Mutating a nanobody against a RidA family protein

Our target was a RidA family protein from Alphaproteobacteria. The site lay across helices and their neighboring loops, where a hydrophobic patch was bordered by charged and polar side chains.

Target sequence: MRKNYLLGAIAGLAIATGAEAQWTRVGSGAVADAVEAKGVVDTLYISGITPAALDPAAPTVRGDTKTQTLNILKQLGDILKGQGYGYGDVVMLHVYLAADPAKGGKMDFAGMKEGYAQVFGTSNQPGKPARATVQVASLVDEGQLVEIAAVAVRTHKPR

Starting nanobody, 121 residues: QVQLVESGGGLVQAGGSLRLSCTASGYILFIFGMAWYRQAPGKERELVAAINLVDNTKYADSVKGRFTISRDNTKNTVSLQMDSLKPEDTAVYYCNAEALVRGGYVSTDFWGQGTQVTVSS

Backbone model:
């Protein structure tokens, strides 16, 4: 404990784990063209995550698309950790963007990308999922600009 | 109103260590990340280390392996452990937070007043 993240890296296993690619990732861009998981894997299907209200006194206020994306990705990380997965295990993201009134009624794709890039494809977490991103007519609750569903896989360990 | 309060600066001999701490307070709705910058006399302010809400970090090349940034998200606190200090590390160190505050829609950068670190030969 300590050396890797006390010095700024992934916490947890102190075994000599290099950041190994757990899957075959195709492409060099900000998202993978494809991600292939070979062998016997556990698969985690994660329901669409919506941003949490930031202010109980104003429950529809959730910040802009970047803020909402990062809020969701933090929640994603907590779900993953609770099931024994990490961000590097995510193989697919489905991103649903609502029209942003502050962007002339268009989705804020740039804001979403800015949030995504803080979590995926970084030096501390180089793994990049496949990703589909679309604008939808609306999300369930007022003030929501982003919803993200995910699929994660890991190598199956016998019971 | 957001306030960043730094502590831990001071005078230390080369090869020594210091730990800086910074706590963000006020009506903060969401913190995207926190960072340490430094400015030596006659030089521009430069990023030293940054950490975001999912613990991804970035370091200036000149401090990699010697400095470690960490955060305690329950207290809105960021720390910078500075080991193997060199005279070239002498500077005013500034805490930065990128945060959304009540009444805001987009994030804003907030800055502390700075704490002096002096590394003597």
């Amino acid at each position: 404990m300590r050396k890797n993240y006390l010095l700024g890296a992934i916490a947890g296993l102190a075994i000599a784990t290099g950041a190994e690619a757990q899957w075959t990732r195709v492409g060099s861009g900000a998202v993978a063209d494809a991600v292939e998981a070979k062998g016997v894997v556990d698969t985690l299907y994660i329901s669409g995550i919506t941003p949490a209200a930031l202010d109980p006194a104003a429950p529809t206020v959730r910040g802009d698309t970047k803020t909402q994306t990062l809020n969701i990705l933090k929640q994603l990380g907590d779900i993953l950790k609770g099931q024994g997965y990490g961000y590097g295990d995510v193989v697919m993201l489905h991103v649903y963007l609502a029209a942003d009134p502050a962007k002339g009624g268009k989705m804020d794709f740039a804001g979403m990308k800015e949030g995504y890039a803080q979590v995926f494809g970084t030096s501390n977490q180089p793994g990049k999922p496949a990703r589909a991103t679309v604008q939808v007519a609306s999300l369930v609750d007022e003030g929501q600009l982003v919803e993200i569903a995910a699929v994660a896989v890991r190598t199956h360990k016998p019971r | 109103q957001v306030q960043l309060v730094e502590s831990g600066g001071g005078l230390v001999q080369a090869g020594g260590s210091l730990r800086l701490s910074c706590t963000a307070s006020g009506y903060i709705l969401f913190i995207f990340g926190m960072a340490w910058y430094r400015q030596a006399p006659g030089k521009e302010r430069e990023l030293v280390a940054a950490i975001n809400l999912v613990d991804n970090t970035k370091y200036a090349d000149s401090v990699k392996g010697r400095f470690t940034i960490s955060r305690d998200n329950t207290k809105n606190t960021v720390s910078l452990q500075m080991d193997s200090l060199k005279p070239e590390d002498t500077a005013v160190y500034y805490c930065n937070a990128e945060a959304l505050v009540r009444g805001g829609y987009v994030s804003t950068d907030f800055w502390g007043q700075g704490t002096q670190v002096t590394v003597s030969s």

Every structure and binding outcome here was predicted by modeling the two proteins together, and none was measured. Numbering ran sequentially along each chain, without an antibody scheme. A script chose the mutations, and each candidate was built on, and compared with, the best design so far, the incumbent.

1. We began with I51M/Y105S. In the binder, I51 of CDR2 had no stable target contact, while Y105 of CDR3 lay against target G63, D64 and A102 and hydrogen-bonded to D100 and the D64 backbone. Basically, the pair pushed predicted binding downward, and the starting design stayed. The candidate could not be placed reliably on the target. Losing the well-connected tyrosine seemed the likelier cause, although the mutations were not separated.

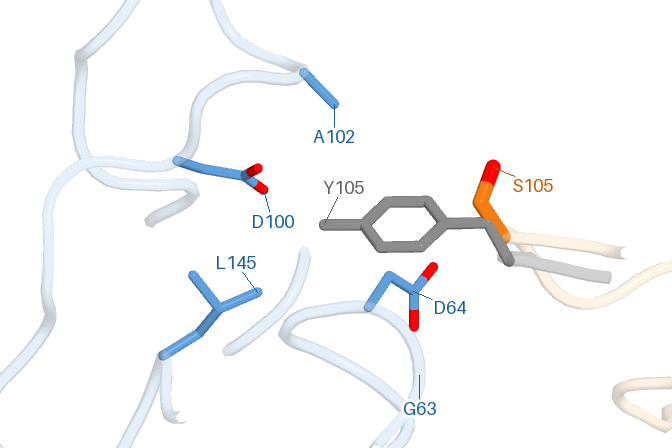
Binder Y105S is shown near target G63, D64, D100 and A102, with the old side chain gray, the new one orange and target residues blue. Each close-up shows one of several predicted models, with close polar atoms joined by dashes; a bond that most other predictions lack is treated as absent in the text.

2. Next came S107L, at a CDR3 serine that only grazed target K66. Scoring it suggested poorer predicted binding, so the incumbent held. The leucine rested against K66, and binder F32 traded target T67 for Q118. Those contacts did not explain the decline.

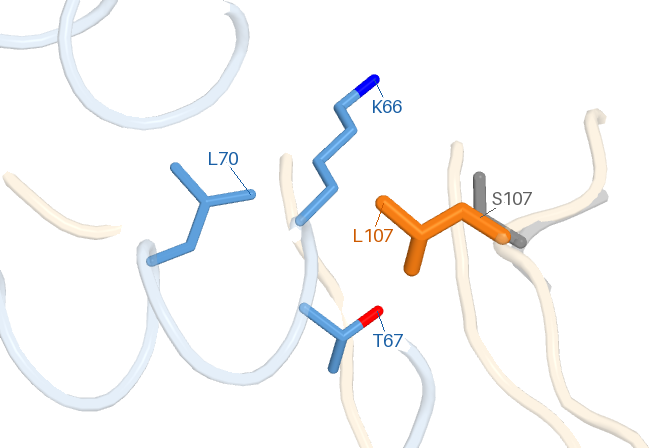
Binder S107L is shown beside target K66, T67 and L70.

3. I51P returned to the CDR2 isoleucine that had no lasting partner on the target. Once it was made, the modeled interaction was severely undermined, and the candidate was dropped. No dependable complex emerged. Proline restricts the backbone and lacks an amide hydrogen, so it may have distorted the strand leading into the contact residues of CDR2.

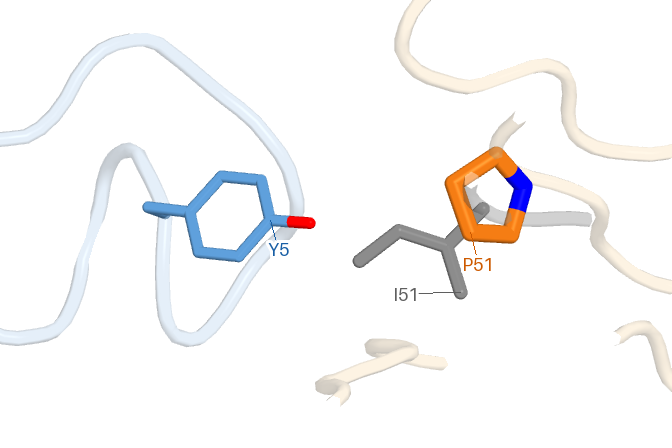
Binder I51P is overlaid on the incumbent's pose, with target Y5 drawn.

4. R102L replaced a CDR3 arginine that formed a salt bridge with target D55. Basically, this moved expected binding downward, and arginine stayed. The model left the binding arrangement uncertain, but leucine cannot pair with a carboxylate, so the missing bridge was a plausible cause.

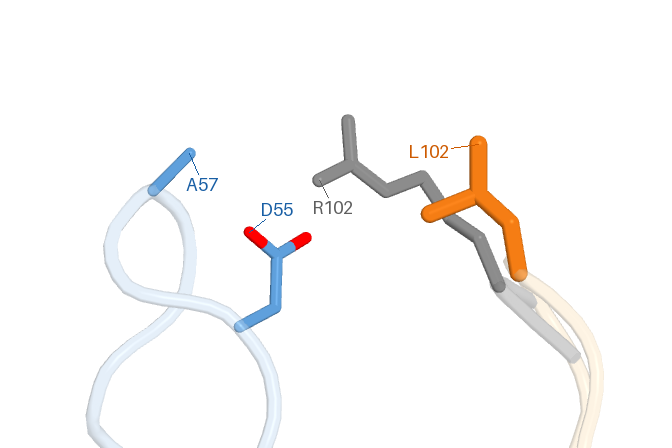
Binder R102L is shown with target D55 and A57.

5. S107H put histidine where the binder's serine had brushed target K66. Scoring this candidate suggested weaker predicted binding, and it was set aside. With no trustworthy placement to inspect, the reason remained open; perhaps the ring fitted awkwardly beside the lysine.

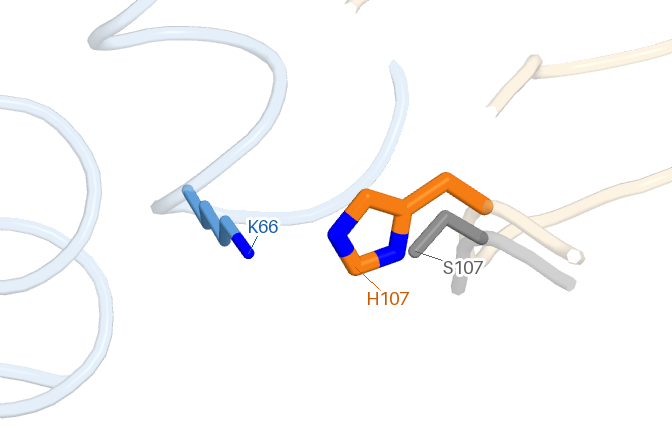
Binder S107H is shown next to target K66.

6. F30R took us to CDR1, where the phenylalanine nestled among target L54, T67, L70 and N71. Once arginine was in, the predicted interaction was greatly weakened, so F30 remained. The candidate found no convincing orientation. This partly hydrophobic surface probably suited an aromatic ring and offered little compensation for burying a charge.

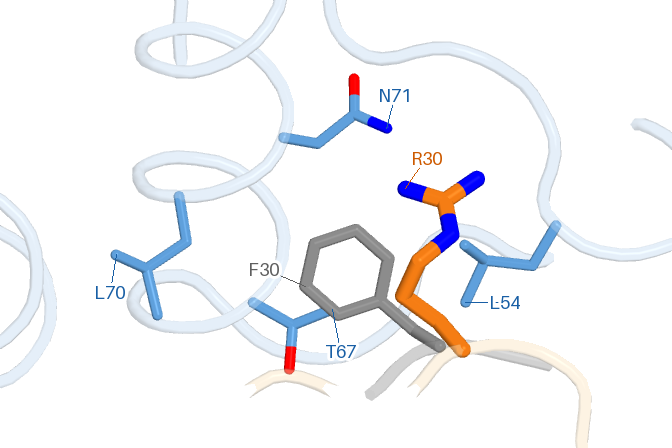
Binder F30R is shown among target L54, T67, L70 and N71.

7. F30N/E98W changed that same phenylalanine along with a CDR3 glutamate that was salt-bridged to target K66. Basically, the combination drove computed binding far downward, and neither mutation was kept. There was no reliable complex to examine. Removing both aromatic packing and a charge pair likely hurt, in unknown proportions.

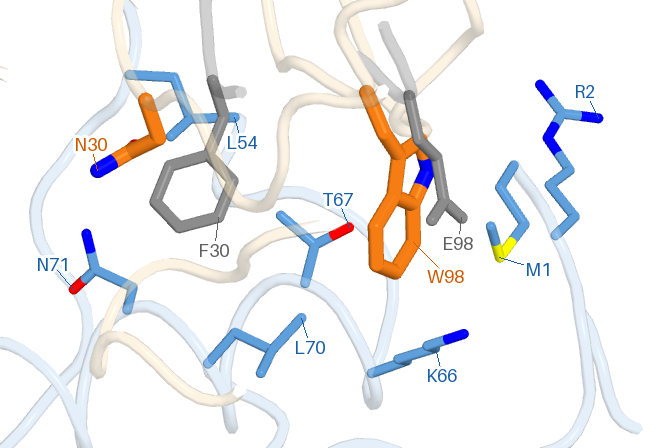
Binder F30N/E98W is shown with target residues including L54, K66, T67, L70 and N71.

8. L53I/V106P altered a CDR2 leucine touching target L70 and a CDR3 valine touching target D64. Scoring the pair suggested essentially unchanged predicted binding, which left the incumbent in place. Binder I53 reached both L70 and K74 of the target, while P106 made no consistent contact and binder Y105 lost its backbone bond to D64. Among other shifts, binder Y27 gained a hydrogen bond to target D55. Gains and losses may have canceled.

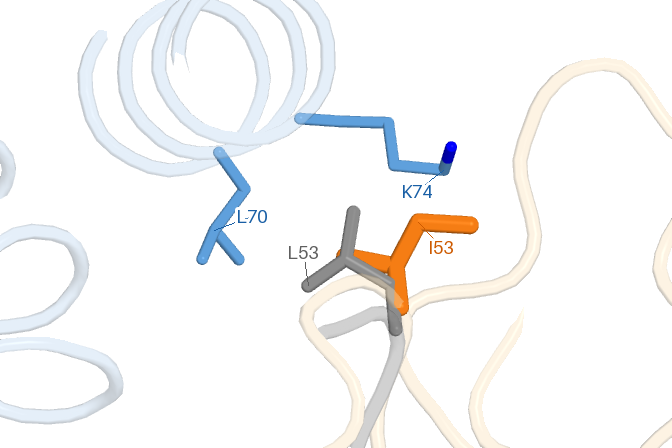
Binder L53I is shown beside target L70 and K74.

9. V106S/S107L changed adjacent CDR3 residues, the valine against target D64 and the serine skimming target K66. Once both were made, the predicted interaction was strengthened, and this candidate became the incumbent. Binder S106 hydrogen-bonded to D64, while L107 lightly touched target K66, T67 and L70. Elsewhere, binder F32 exchanged target T67 for Q118, binder N52 lost its bond to the Q118 backbone, and binder N56 stopped packing against target T122. Because S107L alone had fared worse, V106S made the difference in this background, probably by giving the aspartate a hydroxyl partner in place of a nonpolar one.

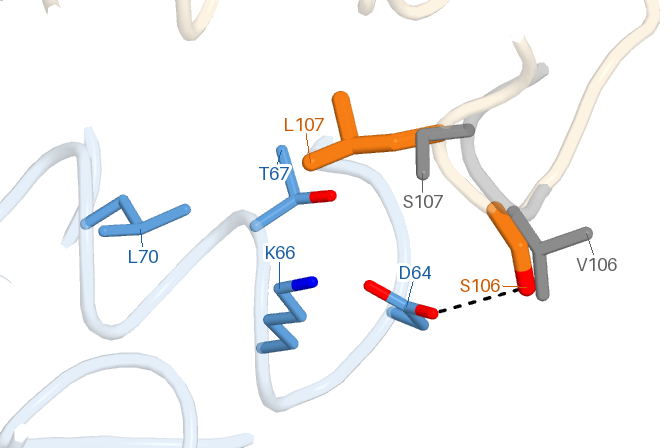
Binder V106S/S107L is shown with target D64, K66, T67 and L70.

10. D55P/L107R mutated the binder's own D55, a CDR2 residue just reaching target N124, and the leucine lightly contacting target K66, T67 and L70. Basically, these pushed modeled binding steeply downward, and both were discarded. The binder's position was unresolved. Proline might have strained CDR2, or arginine might have been repelled by K66.

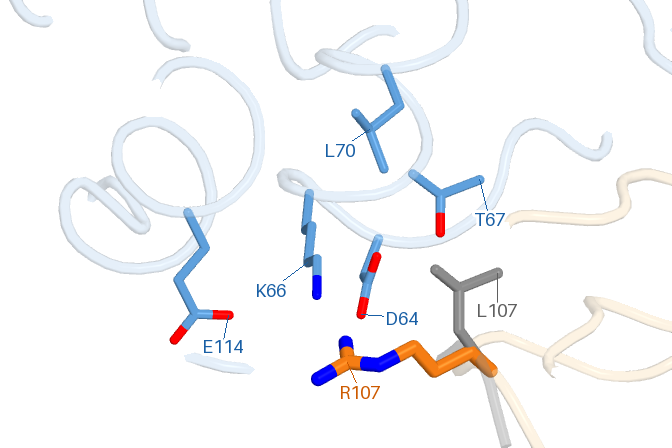
Binder L107R is shown with target D64, K66, T67, L70 and E114.

11. E98Y/L107S replaced the binder glutamate paired with target K66 and returned the leucine grazing K66, T67 and L70 to serine. Scoring them suggested much poorer predicted binding, so the incumbent stood. No credible binding arrangement appeared. The lost salt bridge was a reasonable suspect, but E98 had again changed in company, so its contribution was not isolated.

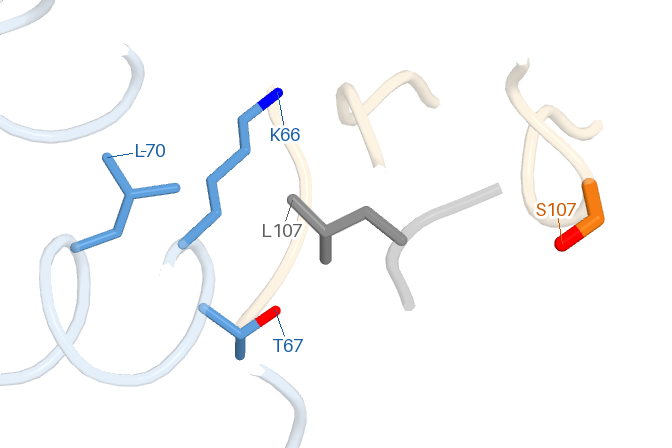
Binder L107S is overlaid on the incumbent's pose near target K66, T67 and L70.

12. R102K/Y105H changed the CDR3 arginine bridging to target D55 and the tyrosine contacting target G63, D64, D100 and A102. Once these were made, the computed interaction was badly undermined, and the candidate was rejected. Binder K102 scarcely reached D55. H105 kept the D64 backbone bond and contact with D64 and A102, but lost G63 and the D100 hydrogen bond, while binder L107 settled against target K66. Preserving a charge and a ring was apparently insufficient; side-chain reach and geometry probably mattered at one or both positions.

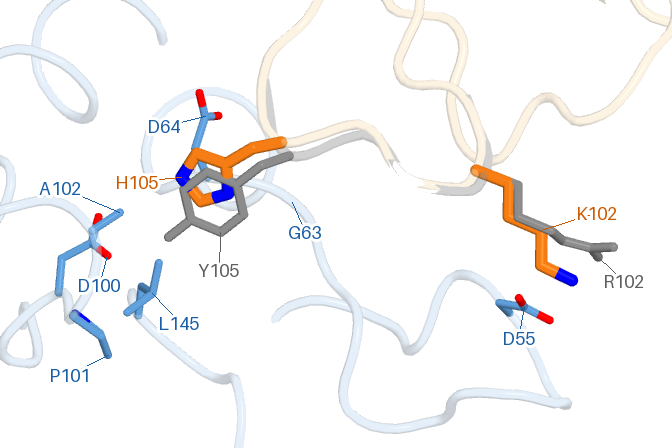
Binder R102K/Y105H is shown with target residues including D55, G63, D64, D100 and A102.

13. S106D replaced the CDR3 serine hydrogen-bonded to target D64. Basically, it sent predicted binding sharply downward, and serine stayed. The model could not settle on a complex. Placing one carboxylate beside another likely created repulsion, a problem that valine, proline and serine had not posed here.

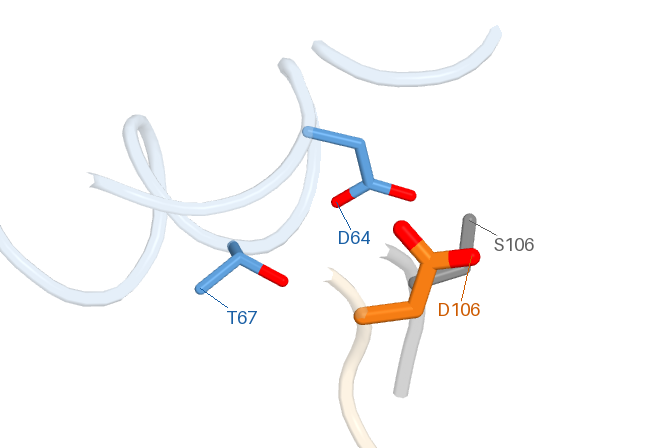
Binder S106D is shown near target D64 and T67.

14. F32T changed a CDR1 phenylalanine lying against target L70 and Q118. Scoring it suggested better predicted binding, and it joined V106S/S107L in a new incumbent. Threonine kept the L70 contact and gave up Q118. Binder N52 regained its bond to the Q118 backbone, and binder N56 gained packing and hydrogen bonding with target T122. The smaller side chain may have let CDR2 sit closer.

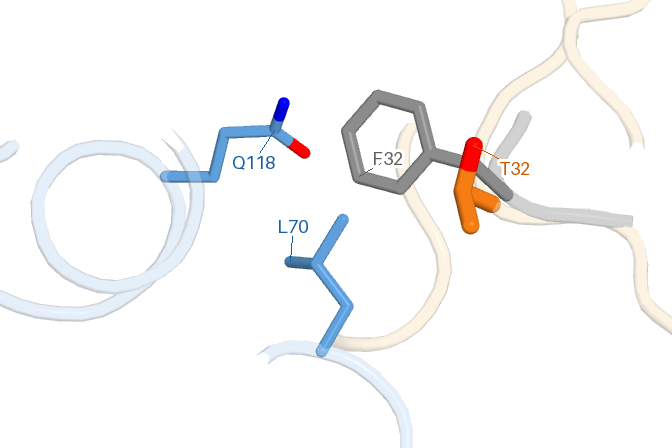
Binder F32T is shown with target L70 and Q118.

15. G33R/A99V enlarged a CDR1 glycine and a CDR3 alanine, neither in sustained contact with the target. Once they were changed, the expected interaction was weakened, and the incumbent remained. The new side chains made no stable target contacts either, but binder F30 lost its hold on target L70. Added bulk at either position may have shifted the loops.

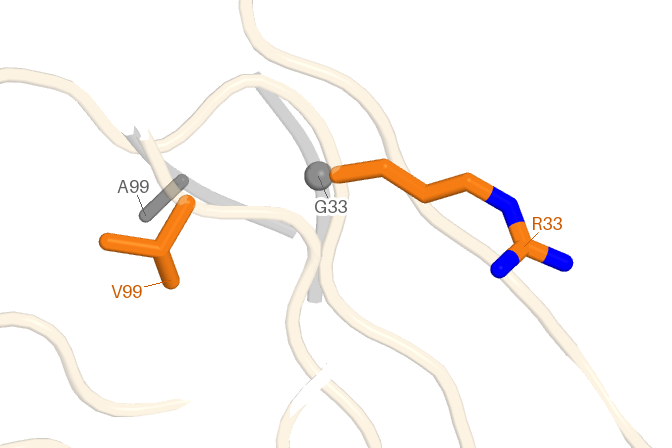
Binder G33R/A99V is shown, with no target residue near enough to draw.

The best design overall therefore carried F32T/V106S/S107L. Its predicted binding was far better than that of the starting nanobody, with moderate confidence in the modeled interface.

Final sequence: QVQLVESGGGLVQAGGSLRLSCTASGYILFITGMAWYRQAPGKERELVAAINLVDNTKYADSVKGRFTISRDNTKNTVSLQMDSLKPEDTAVYYCNAEALVRGGYSLTDFWGQGTQVTVSS

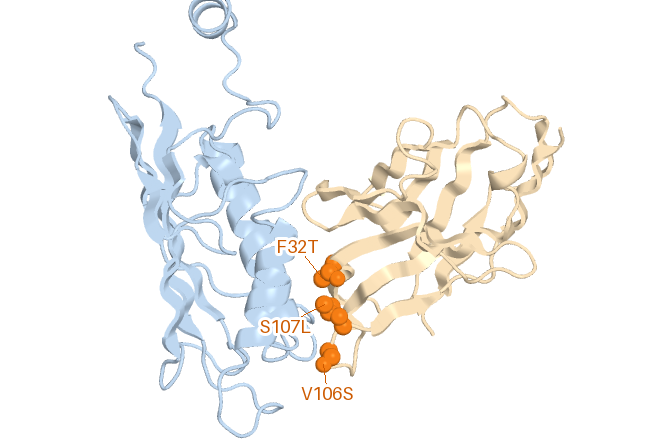
The final complex is shown with the target pale blue, the binder pale orange and side chains differing from the start as orange spheres.

So what did this target want? On the patch around target L54, T67 and L70, the predictions favored an aromatic residue at binder position 30, with the smaller threonine at 32. Binder L29, L53 and V54 extended the hydrophobic contact, while binder N52, N56 and T57 hydrogen-bonded along target Q118, T122 and N124, although those roles rested mainly on the modeled structure.

In CDR3, the predictions favored matched polar partners: glutamate at 98 for target K66, arginine at 102 for target D55, tyrosine at 105 for target D100 and the D64 backbone, and serine at 106 for D64. The evidence for E98 and Y105 came from paired mutations, and leucine at 107 was favored only alongside S106. The predictions argued against arginine at 30, leucine at 102, histidine at 107, an acid at 106, proline at 51, and added bulk at 33 and 99 together.